# Designing a minibinder against a Sphingomonas DUF1254 protein

The target was a DUF1254 domain-containing protein from Sphingomonas.

Target sequence: MRRFGMGLWAIGLLMTAASAPPAVAQLQRNAIAAPADQPYRFRHSGLTIPAMLEGMPRGRIEQFGTDELDVFANYERGSDAITLYVYRNVSGAVPVWFDRAGASIETRRDMYGIATAAGPATAFAPPGQSVASGLMGAWSVSKPPYRGTGLALLPMGDWLVKVRYSSATHDGAGIAARLPAILSALTWPTGLAAAAPAQPIADCTTPLDFPKKAKLVRDEKSNMMSGLLGGMLQSMASDKLAEKDTPDADAQKPATWCRDPGPSPVGAVYRRDAALDSYLLAFSDAGRGAWVAPDMSGLLLGKKGGKRWSVALVDMAETSNYPPLTALPRPAEVLALVQQPAISTTRTWGDKTITLNGGAMPGRR

Starting binder sequence: MLLRFSLKNPDNVDEIMVRLEKFMRGEMSPEEFFKALKKLSDPVPDNDESNREKFERILFGDDEYRDDDDRDR

Every structure and outcome here reflects a computed view of the interface, not a lab measurement.

1. The first candidate carried R4S, and predicted binding held level with the starting design, which remained the reference (the best design so far). On the binder's strand, Arg4 had rested against target Thr353 and hydrogen-bonded to Thr355. Serine kept only the hydrogen bond as the pose shifted, suggesting that the long side chain was dispensable.

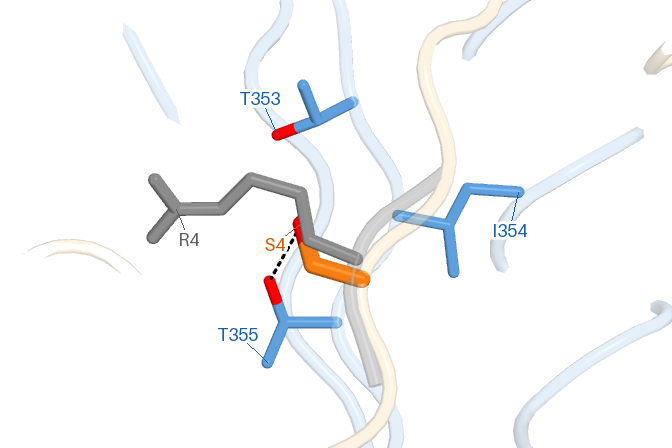
R4S, with the old side chain in gray, the new one in orange, and target Thr353, Ile354 and Thr355 in blue. These views use one predicted model apiece and draw its polar contacts as dashes; some don't hold up in repeat predictions, and the text doesn't count them.

2. L3P with Y65F amounted to a predicted downgrade in binding. Binder Leu3 had made a backbone hydrogen bond with target Leu356, while the binder's loop residue Tyr65 lay against target Leu27. This candidate could not be placed reliably, so its contacts were unknown. Proline lacks a backbone NH and may have disrupted strand pairing, but this pair alone could not separate the swaps.

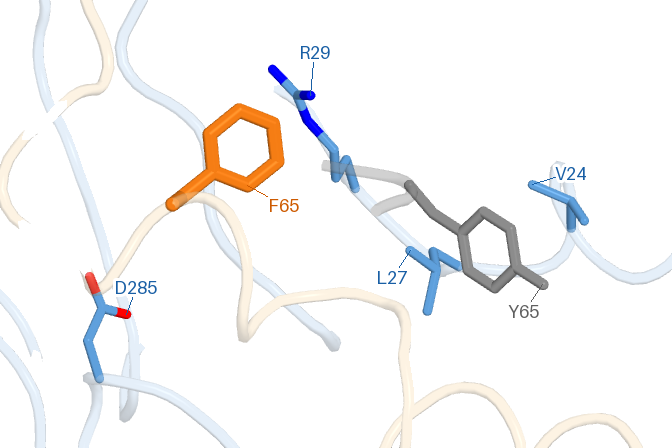
Y65F, with the candidate laid onto the earlier pose, near target Val24, Leu27, Arg29 and Asp285.

3. The F34D candidate's affinity was estimated to be close to that of the reference. Phe34, in the binder's second helix, had touched target Met224. Aspartate instead formed a salt bridge with target Arg364 while sitting near the like-charged Glu220. The gains and losses may have cancelled, and the swap was left behind.

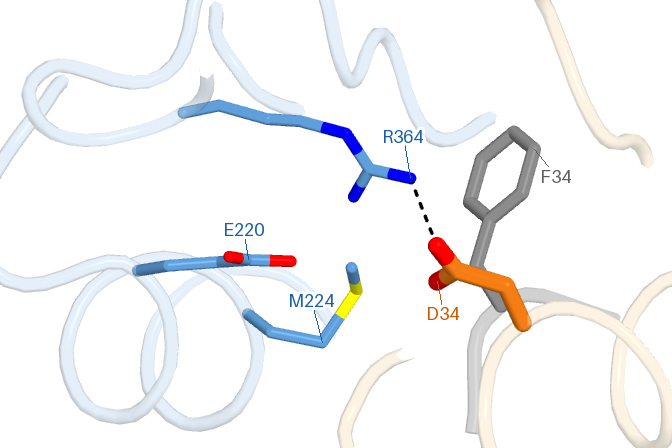
F34D beside target Glu220, Met224 and Arg364.

4. With F33A, the binder was predicted to hold the target just as tightly. Its second-helix Phe33 had leaned on target Met224 and Leu228, whereas alanine found no lasting contact in the shifted pose. Despite its hydrophobic neighbors, the ring apparently offered little net benefit. The reference stayed unchanged.

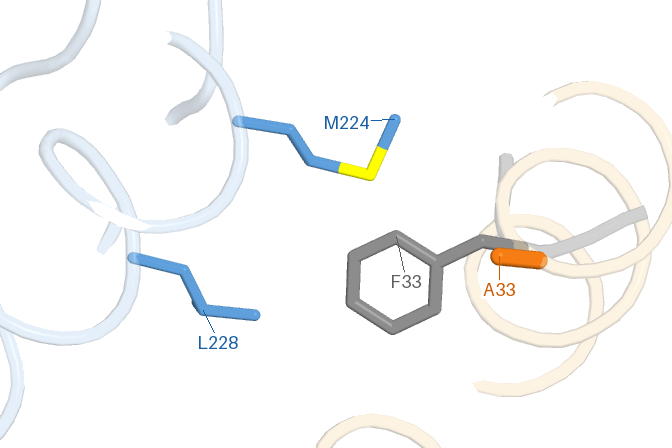
F33A beside target Met224 and Leu228.

5. Following Y65F alone, binding was expected to stay about the same. The binder's loop residue left target Leu27 without finding a steady partner, while binder Lys54 reached target Glu318. The swap was not kept, but its neutrality pointed to L3P as the likely problem in candidate 2.

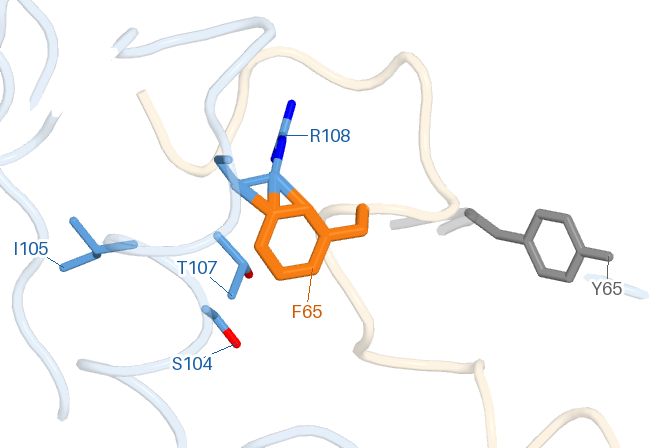
Y65F, with the old binder laid onto the new pose, near target Ser104, Ile105, Thr107 and Arg108.

6. For L7M with D67G, the predicted direction of binding was upward. Just past the binder's strand, Met7 preserved leucine's backbone hydrogen bond to target Lys352 and its packing along Lys352 to Ile354, and also reached Met232 and Ser235. In the binder's tail, Gly67 gave up aspartate's salt bridge to target Arg108 and only grazed Arg29. Methionine's reach was a plausible explanation, though neither swap was tested alone. Both entered the reference.

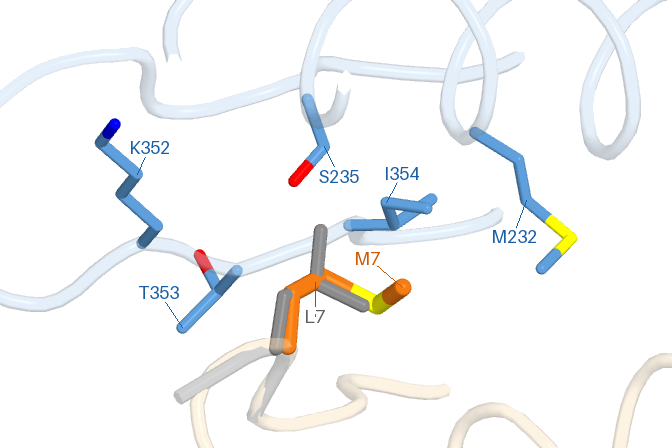
L7M among target Met232, Ser235, Lys352, Thr353 and Ile354.

7. F33M counted as a predicted upgrade to binding and was carried forward. Binder Met33 stayed against target Met224 but lost the ring's contact with Leu228, and binder Lys8 lost its salt bridge to target Asp351. These losses did not explain the gain. Perhaps a flexible side chain let the helices settle better while retaining a contact that alanine could not make.

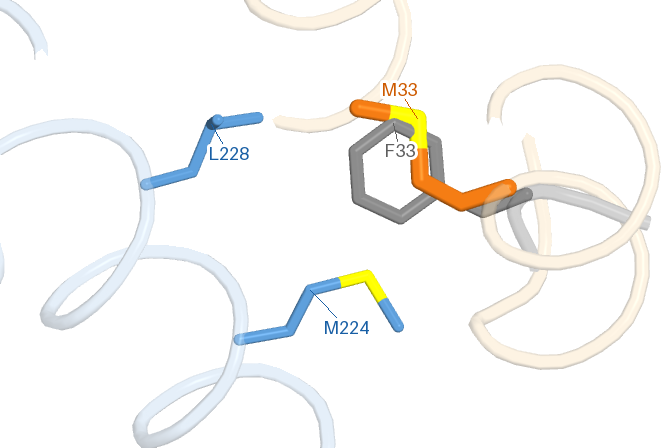
F33M beside target Met224 and Leu228.

8. The candidate combining L2F and F34K had an estimated affinity far below that of the reference and was dropped. On the binder's strand, Phe2 touched target Thr355 and Asn357, as leucine had. Binder Lys34 kept contact with target Met224 and gained a salt bridge to Glu220, but lost phenylalanine's packing against Gly358 and Arg364. A positive charge may have suited the neighborhood of target Arg364 poorly, where aspartate had been tolerated, although the contacts did not clearly account for so large a fall.

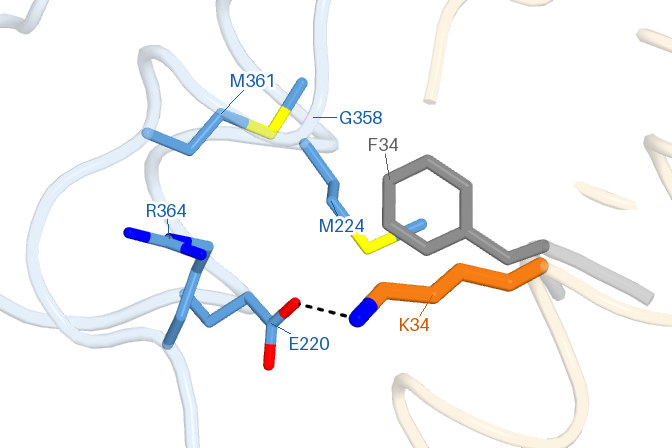
F34K among target Glu220, Met224, Gly358, Met361 and Arg364.

9. With M24D, G61S and Y65F, the modelled binder gripped the target more tightly and became the reference. In its first helix, Asp24 kept contact with target Met225, lost Leu300 and gained a backbone hydrogen bond to Lys221. In its tail, Ser61 settled against target Arg288 and Phe65 against target Arg108, replacing glancing contacts. The unchanged binder Asp63 also engaged target Tyr85 and Asp285 and formed a salt bridge with Lys162. A better-seated tail may have helped, but no single swap could take the credit.

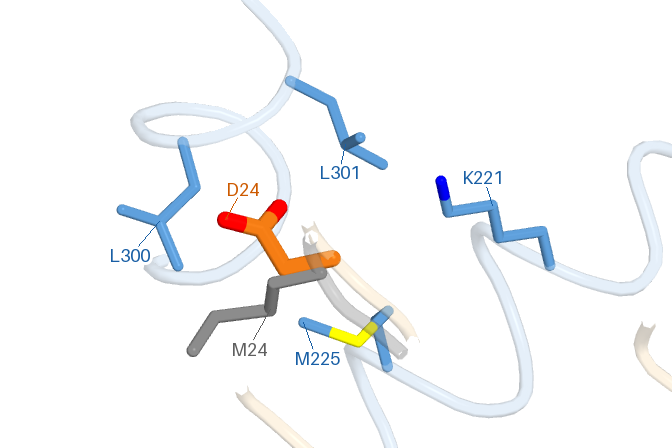
M24D near target Lys221, Met225, Leu300 and Leu301.

10. Following L2F alone, the binder was expected to bind about as tightly as the reference, so leucine stayed. Either side chain lay against target Thr355 and Asn357. This made F34K the likelier cause of candidate 8's large drop, although the surrounding design had since changed.

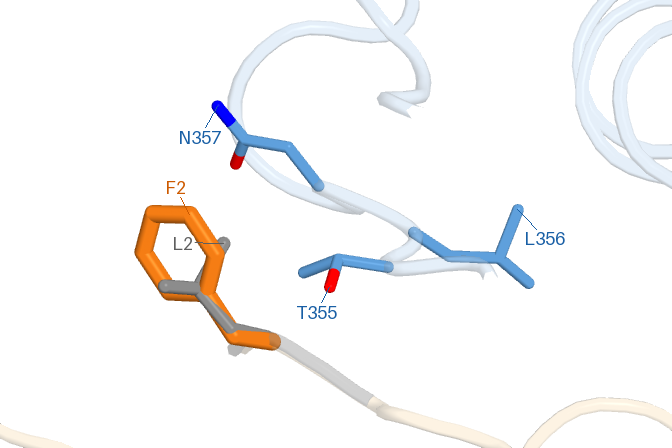
L2F beside target Thr355, Leu356 and Asn357.

11. For M33F, predicted binding moved downward, and the binder kept Met33. The restored ring again touched target Leu228 as well as Met224, and the pose shifted. This agreed with candidate 7: methionine was favored over phenylalanine in both backgrounds, even though the ring reached more of the target.

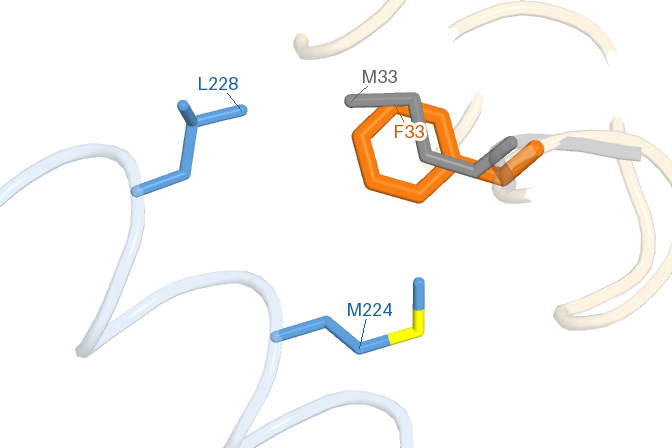
M33F beside target Met224 and Leu228.

12. K8D with E64A came out neutral for predicted binding, and neither was kept. Binder Lys8 had only brushed the target, while Asp8 hydrogen-bonded to the backbone of target Lys352 but sat near the negative Asp351. Binder Ala64 lost glutamate's hydrogen bond to target Tyr112 and salt bridge to Arg164. Either these loop contacts mattered little or the changes offset each other.

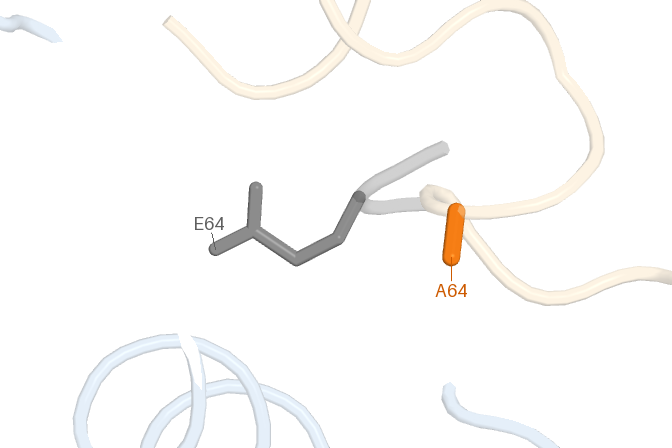
E64A, with the old binder laid onto the new pose and no target residue close enough to draw.

13. The D62G candidate's affinity was estimated to be higher than that of the reference, which it replaced. In the binder's tail, Asp62 had formed a salt bridge with target Arg3 but lay close to the like-charged Asp285. Glycine instead made a backbone hydrogen bond to target Ser284, while binder Phe60 and Phe65 met target Pro22 and Pro21, respectively. Less repulsion and a freer backbone may have outweighed the losses, which included binder Lys54's salt bridge to target Glu318.

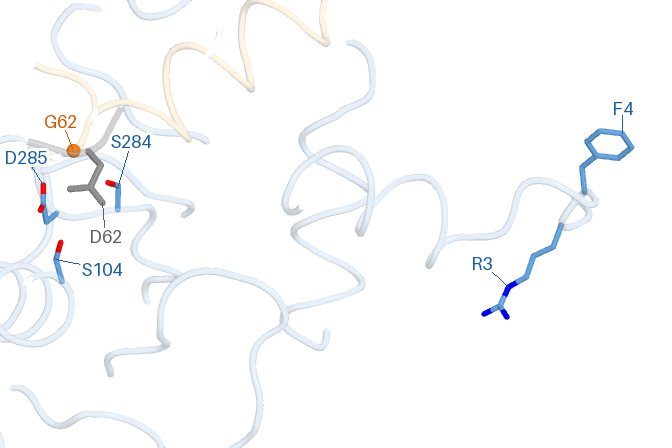
D62G among target Arg3, Phe4, Ser104, Ser284 and Asp285.

14. With I16L, the binder appeared just as tightly bound in the prediction, and isoleucine stayed. Both residues packed from the binder's first helix against target Leu228 and Met232. Nearby contacts reshuffled, but this hydrophobic patch seemed to accept either branching pattern.

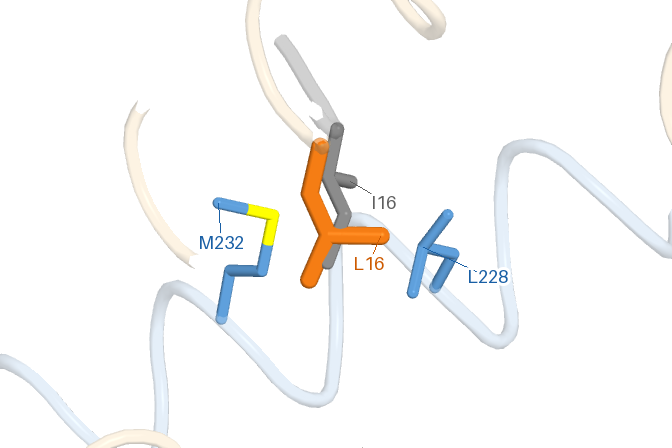
I16L beside target Leu228 and Met232.

15. Following K54Y and R57N, the binder was expected to bind less tightly, and both swaps were discarded. In its third helix, Lys54 had hydrogen-bonded to target Ser320, and Arg57 had touched target Gln28 and formed salt bridges with Asp315 and Glu318. Tyrosine merely skimmed target Gln26, and asparagine target Ala25. Removing positive charge beside an acidic patch probably hurt, though each swap's share was unknown.

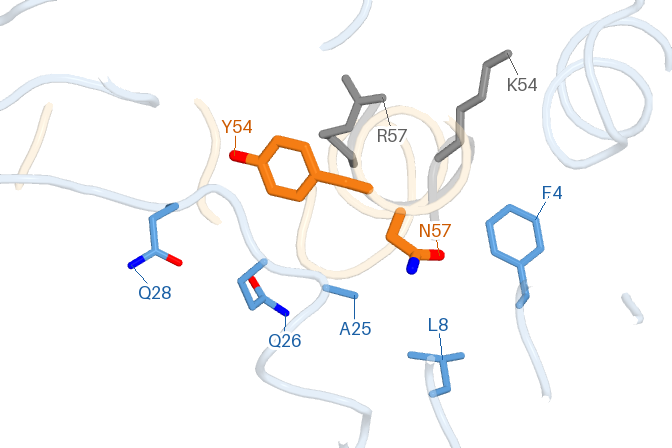
R57N and K54Y, with the old binder laid onto the new pose, near target Phe4, Leu8, Ala25, Gln26 and Gln28.

16. For L20I with D24G, predicted binding showed no clear movement, and the reference stood. Binder Ile20 preserved leucine's packing against target Met225 and Leu228. Binder Gly24 lost aspartate's hydrogen bonds with target Lys221 and Gly302 and made only faint contacts, suggesting that Asp24 was not essential.

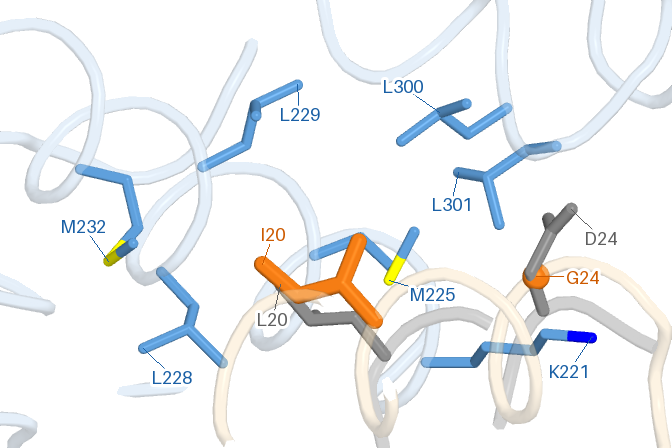
L20I and D24G near target Lys221, Met225, Leu228, Leu229, Met232, Leu300 and Leu301.

The best design overall was candidate 13, carrying L7M, M24D, F33M, G61S, D62G, Y65F and D67G. It was predicted to bind far better than the start, with a confidently modelled interface.

Final binder sequence: MLLRFSMKNPDNVDEIMVRLEKFDRGEMSPEEMFKALKKLSDPVPDNDESNREKFERILFSGDEFRGDDDRDR

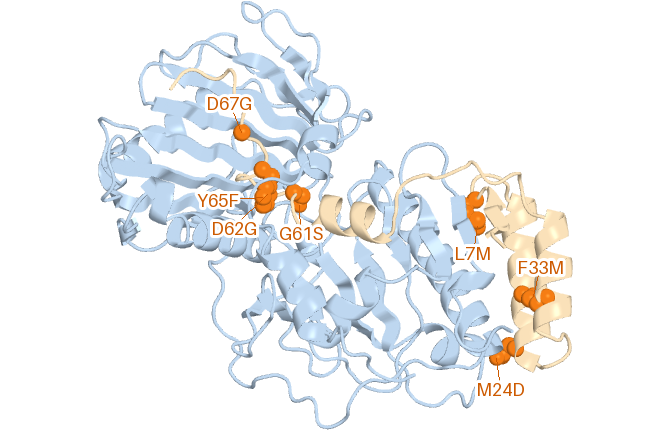
The final complex, with the target in pale blue, the binder in pale orange and side chains that differ from the start as orange spheres.

The predictions favored a binder whose residues 1, 3, 5 and 7 paired through their backbones with the target stretch from Lys352 to Gly358. Alongside it, the hydrophobic binder residues Met7, Ile16, Leu20, Phe23 and Met33 covered the target helix bearing Met224, Met225, Leu228 and Met232. Leucine or isoleucine served at binder positions 16 and 20, while position 33 did better with methionine than phenylalanine.

Farther along, the favored binder set hydrophobic Phe55 and Leu59 against target Phe283, and positive Arg57 against target Asp315 and Glu318. Its tail had a flexible Gly62 and an acidic Asp63, the latter facing target Lys162 and Arg164. The predictions argued against aspartate at binder position 62 and, less directly, against proline at 3, lysine at 34, and removing the positive charges at 54 and 57 together.